Interviewer: What is the target?

Designer: A thioesterase domain-containing protein from Pleosporales fungi, possibly just one domain of it. The site is a helix and the strand beside it, plus nearby loops.

Interviewer: The target sequence is: MSGSLHGGAVALLFDICTSTAINAVNREGFWDTGHVSRNLNCTYMRPAPEGAKVFVESWVVHLGKRMGLTAGVMKLDSLDGKVCYSCEHGKASVGSSSL

The starting nanobody, numbered sequentially along its chain, is: QVQLVESGGGLAKPGGSLRLSCVATGTIDEIARMGWYRQAPGKDRELVAEINSRGTTTYADSVKGRFTISRDDAKNAVYLQMSDLKSEDTAVYYCNIFISYRRGPRVRFALYWGQGTRVTVSS

Backbone model:
């Protein structure tokens, strides 16, 4: 399947994007000292050609004390474009004093 | 919209050096990640090097110790210094940038690719 966005690249982009969504809503003492992935589930919808312009939207579904869930969608060519992948990303907070 | 212009490719001899440049222009809020990929004839595009907004770098094993990625945020540019070039480094090199911006309750990102610059390493 030459010319398609590699699956590892999709997972990396979603990891970055959904993790950034947590940083957009965190605060002092709440998810502000790091977080790790527990699972990342990507759903294929349609091909994303290699080199294609893609847009990703990500958001927090829920943040508890230590466990959270984020989501994202990947769209072709514009923020109103066709969805090529979606994801759900389970996260765990690392906490600044827990080490 | 964002445009990427790669430059610096060309012909080199084994053991030689080249410096690739990629400059992004357009509406750019924050570049979360910049990188270089390459595609040799008949092969899939592969990661060569990437650098995030904190300056943390990642390199493919095949180029580690020979290539150095750097970024210049004032120019929205990423560079790849290639040293000790080998014939297996022959490929079209593509830059990409991953721009983050926030417009409302969701975090939004755009991934852009350059058109590529050819590197040829031969005697």

How are substitutions judged?

Designer: Structures and outcomes are all computed, not measured, with each effect inferred from how a prediction model rates the interface. Each design is compared with the best so far, the incumbent.

Interviewer: Take R102G, in CDR3. The arginine rests against target A24.

Designer: It scores about level with the start, which stays. Glycine makes no lasting contact, so that touch seems dispensable.

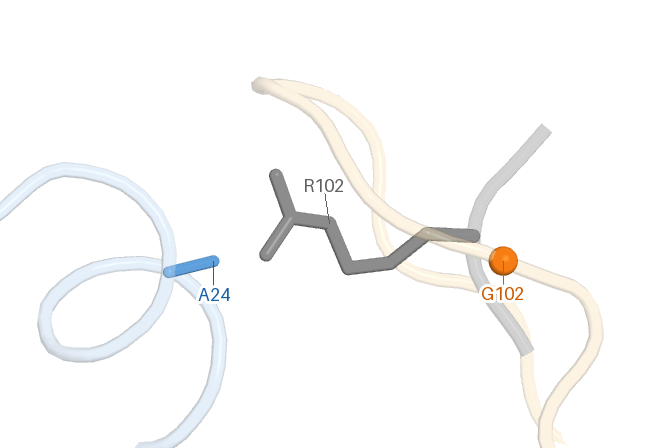
R102G near target A24, with the old side chain gray, the new one orange and target residues blue. Dashes in these pictures mark polar contacts in a single prediction; the text goes by what most predictions agree on, which may be fewer bonds.

Interviewer: And L111K? This CDR3 leucine packs against target V54 and shares a backbone hydrogen bond with it.

Designer: That is predicted to bind more weakly. The model cannot place it reliably; a charge probably suits this greasy spot poorly.

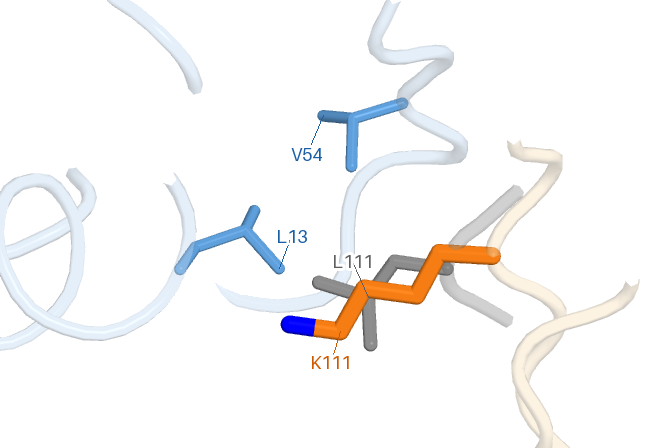
L111K with target L13 and V54.

Interviewer: R106I? In CDR3, R106 forms a salt bridge with target E57 and lies against W59.

Designer: The score hardly moves, and the start stays. Isoleucine keeps W59, but the bridge goes, the pose shifts and contacts with target L13, A24 and V54 drop away. The bridge appears nonessential here.

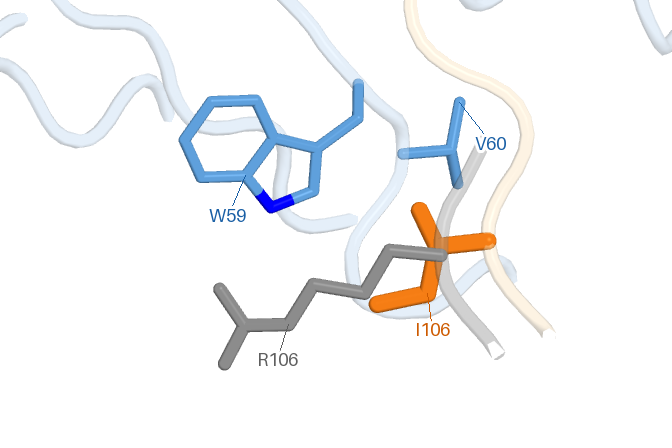
R106I with target W59 and V60, the old binder laid onto the new pose.

Interviewer: What about R102S with L111D, at the positions touching target A24 and V54?

Designer: The pair is expected to be a weaker binder, and its placement is uncertain. I suspect the charge beside V54, since R102G was tolerated, but neither substitution is isolated.

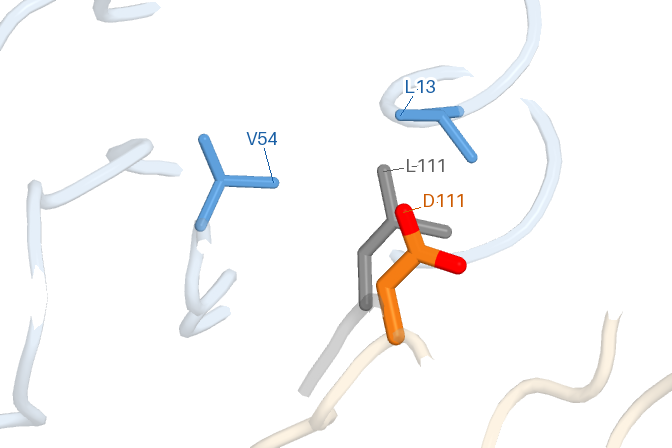
L111D with target L13 and V54.

Interviewer: F98Y with L111I? F98, in CDR3, sits on target helix residues L13, I16 and C17, and L111 on V54.

Designer: It roughly ties with the start, which remains the incumbent. No dependable pose emerges, so contacts cannot explain the tie.

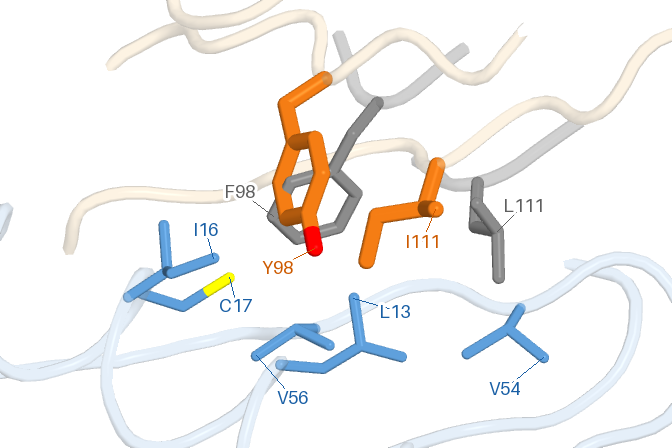
L111I and F98Y with target L13, I16, C17, V54 and V56.

Interviewer: R108Y with F109Y, both in CDR3? R108 bridges to target E57 and touches L79. F109 packs against target C17, T20 and V56, pairing backbones with V56.

Designer: This scores below the start, with no trustworthy pose. Either the lost charge or the added bulk could be responsible.

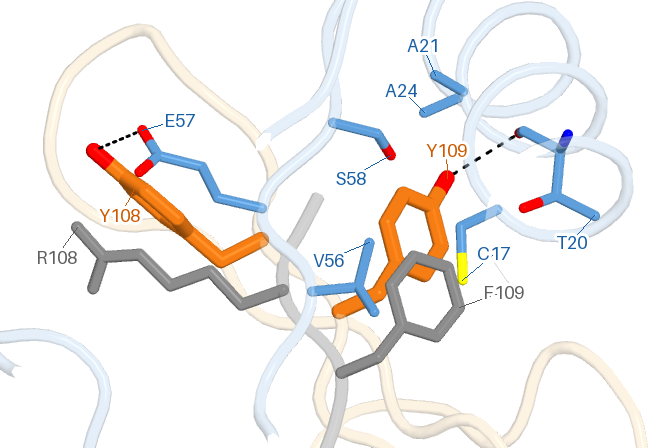
F109Y and R108Y with target C17, T20, A21, A24, V56, E57 and S58.

Interviewer: S100L? This CDR3 serine has no consistent target contact.

Designer: It is predicted to bind far more tightly and becomes the incumbent. Leucine has no consistent contact either. Binder F109 gains target I16, while F98 loses C17 and R102 loses A24. Leucine may steady the loop, but the contacts don't explain so large a gain.

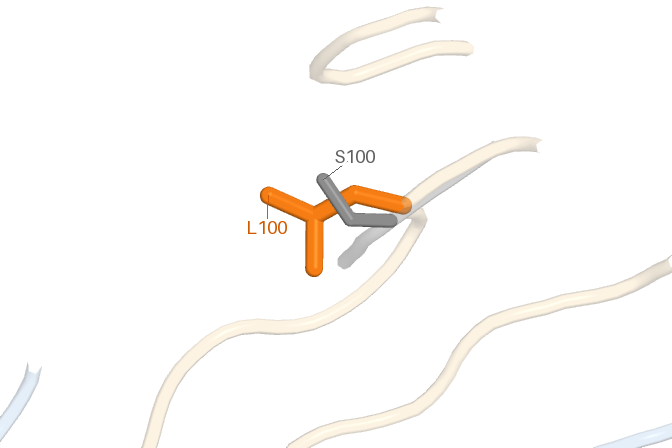
S100L, with no target residue close enough to draw.

Interviewer: With L100 in place, what about A110Y and Y112M? These CDR3 residues lie against target F55 and K53, respectively.

Designer: Together they are predicted to bind much worse. Tyrosine still meets F55, but methionine only grazes K53, and binder F109 loses target I16. Crowding at 110 or losing the ring at 112 could be the cause.

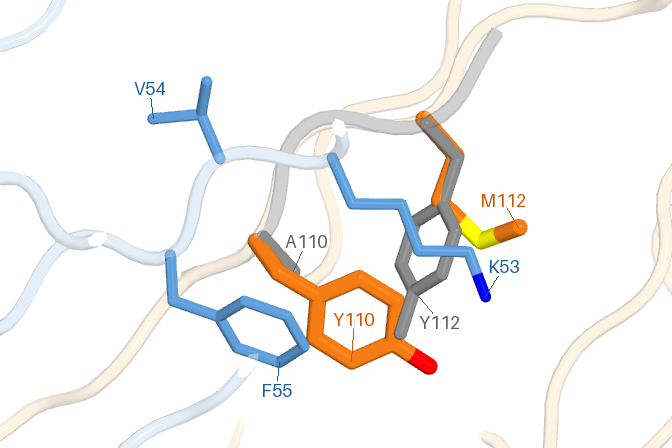
A110Y and Y112M with target K53, V54 and F55.

Interviewer: And A110S alone, against target F55?

Designer: It scores far below the incumbent and has no settled pose. That aromatic ring may prefer a small, nonpolar neighbor.

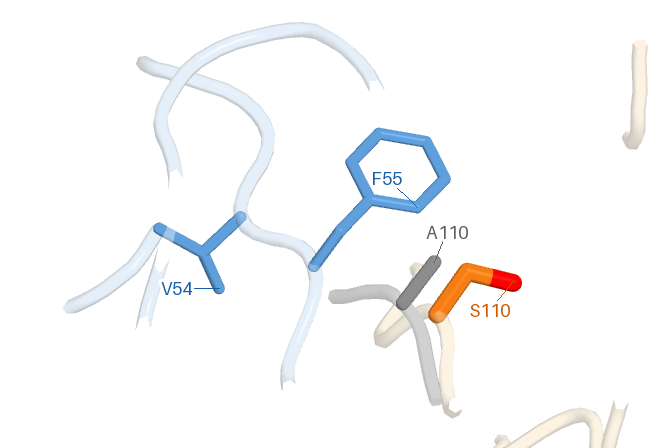
A110S with target V54 and F55.

Interviewer: R108H, where arginine meets target E57 and L79?

Designer: Expect a much weaker binder, which the model cannot place with confidence. Histidine is shorter and mostly neutral, so it probably cannot replace the salt bridge.

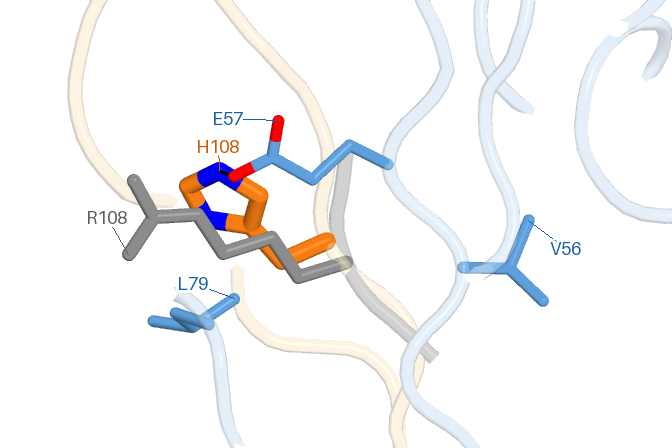
R108H with target V56, E57 and L79.

Interviewer: F98Y by itself? The phenylalanine now touches target L13, I16 and V56.

Designer: Predicted binding is far weaker. The pose shifts, and tyrosine keeps only L13. Its hydroxyl likely fits this nonpolar patch badly, a cost not evident in the earlier pair, which lacked L100.

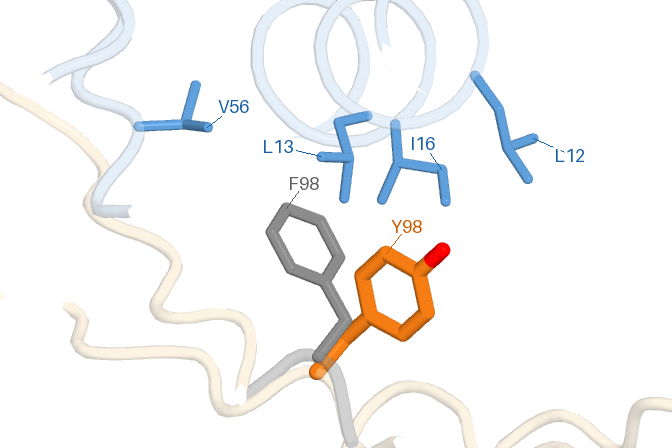
F98Y with target L12, L13, I16 and V56.

Interviewer: And L111I by itself, at target V54?

Designer: This scores far below the incumbent. Isoleucine keeps V54 and the backbone bond, and adds target L13 and V56. Binder Y37 gains target L12 and F98 regains C17, but F98 loses V56, V107 loses T20 and F109 loses I16. Branching near the backbone may disturb the neighbors' fit in this version of the loop.

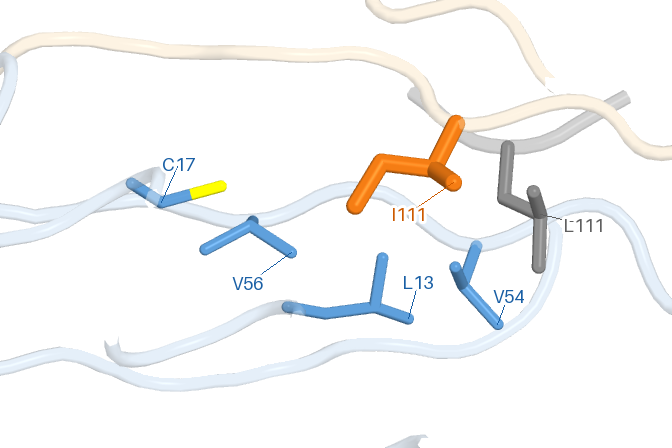
L111I with target L13, C17, V54 and V56.

Interviewer: F98H, replacing the ring on target L13, I16 and V56?

Designer: It is predicted to bind much more weakly, with its position unresolved. As with tyrosine, polarity seems unwelcome here.

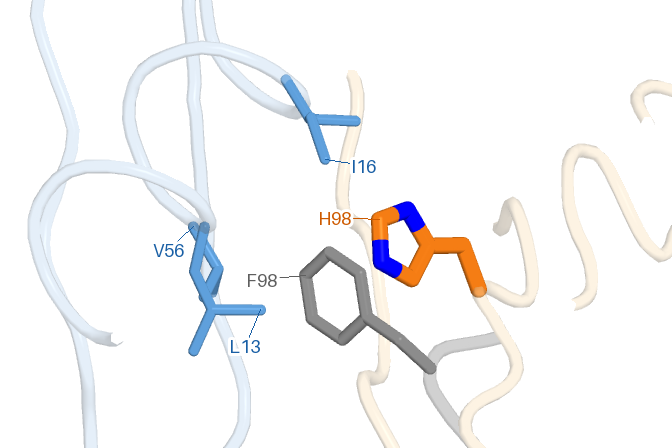
F98H with target L13, I16 and V56.

Interviewer: Y101P? This CDR3 tyrosine currently leans on target F55.

Designer: The design falls far below the incumbent in score and lacks a reliable pose. Proline removes the aromatic ring and constrains the backbone; either might matter.

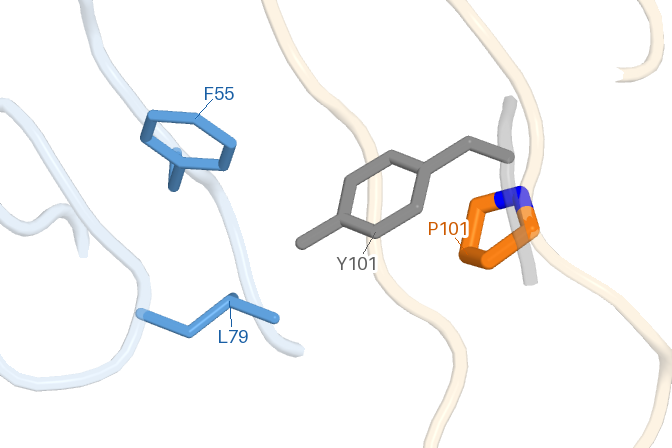
Y101P with target F55 and L79.

Interviewer: F109H? The phenylalanine covers target I16, C17 and T20, and its backbone bonds to V56.

Designer: This is predicted to bind better and takes over as incumbent. Histidine gives up I16 but keeps the rest. Binder F98 regains target C17, while R106 stops packing against E57. A smaller, polar ring may sit more easily beside T20.

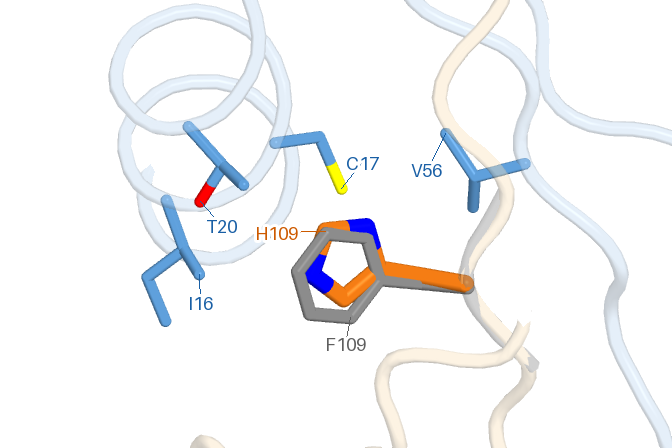
F109H with target I16, C17, T20 and V56.

Interviewer: G104M? This CDR3 glycine just brushes target A24.

Designer: Predicted binding is essentially unchanged, so glycine stays. Methionine reaches target V25. Binder D44 gains a hydrogen bond to target S2, R106 packs against E57 and H109 against I16, while F98 loses C17. The extra contacts bring no clear benefit.

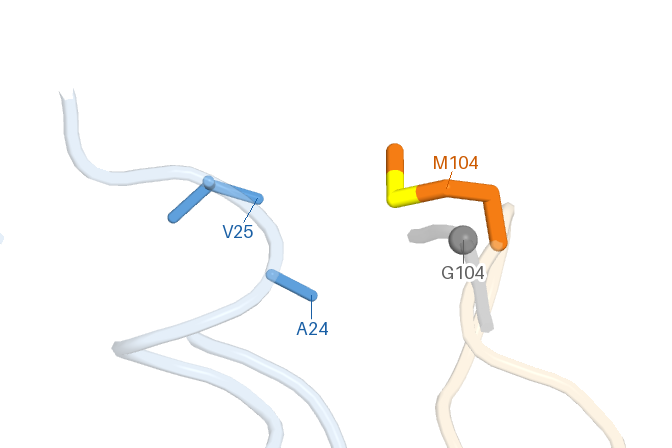
G104M with target A24 and V25.

Interviewer: E30R with R33L, in CDR1? E30 has no regular target contact, and R33 touches target L12.

Designer: The pair is expected to be a stronger binder and becomes the incumbent. R30 makes no regular contact, L33 lies against target L12 and I16, and binder L111 gains packing on V54. Leucine plausibly suits that hydrophobic helix face, though the credit cannot be divided.

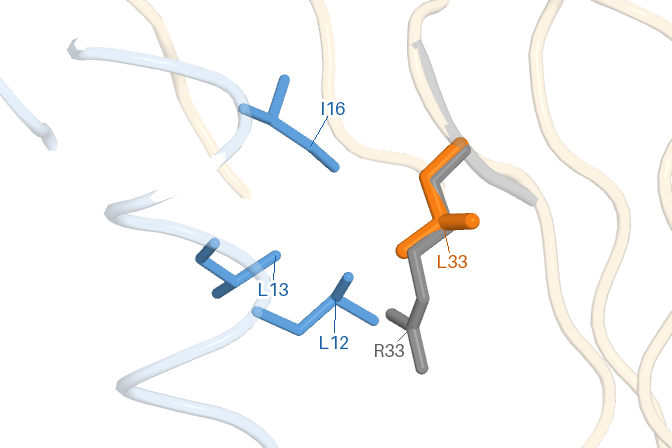
R33L with target L12, L13 and I16.

Interviewer: Which design is best overall?

Designer: That one, carrying E30R, R33L, S100L and F109H. It scores far above the start, and its interface is confidently modelled. Its sequence is: QVQLVESGGGLAKPGGSLRLSCVATGTIDRIALMGWYRQAPGKDRELVAEINSRGTTTYADSVKGRFTISRDDAKNAVYLQMSDLKSEDTAVYYCNIFILYRRGPRVRHALYWGQGTRVTVSS

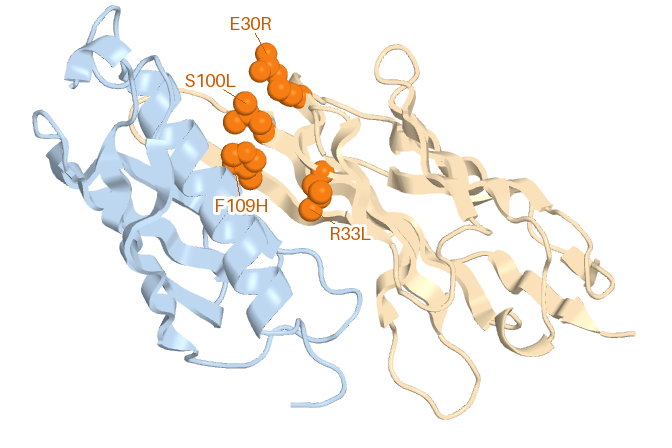
The final complex, target pale blue and binder pale orange, with side chains changed from the start as orange spheres.

Interviewer: What does this target want from a binder?

Designer: The predictions favor a CDR3 running along the target strand, with binder V107, H109 and L111 pairing backbones with target S58, V56 and V54. On the helix, they favor nonpolar F98 over target L13, I16 and C17, histidine at 109 beside T20, and L33, tested only with R30, on L12 and I16. Leucine at 100 gives the largest step and touches target T20 in the final model.

Along the strand, they favor small A110 and aromatic Y101 against target F55, leucine at 111, and R108 bridging to E57; Y112 stays against K53. Binder positions 102, 104 and 106 look more forgiving. With L100 present, they argue against polar rings at 98, proline at 101, histidine at 108, serine at 110 and isoleucine at 111. Charge at 111 also looks best avoided.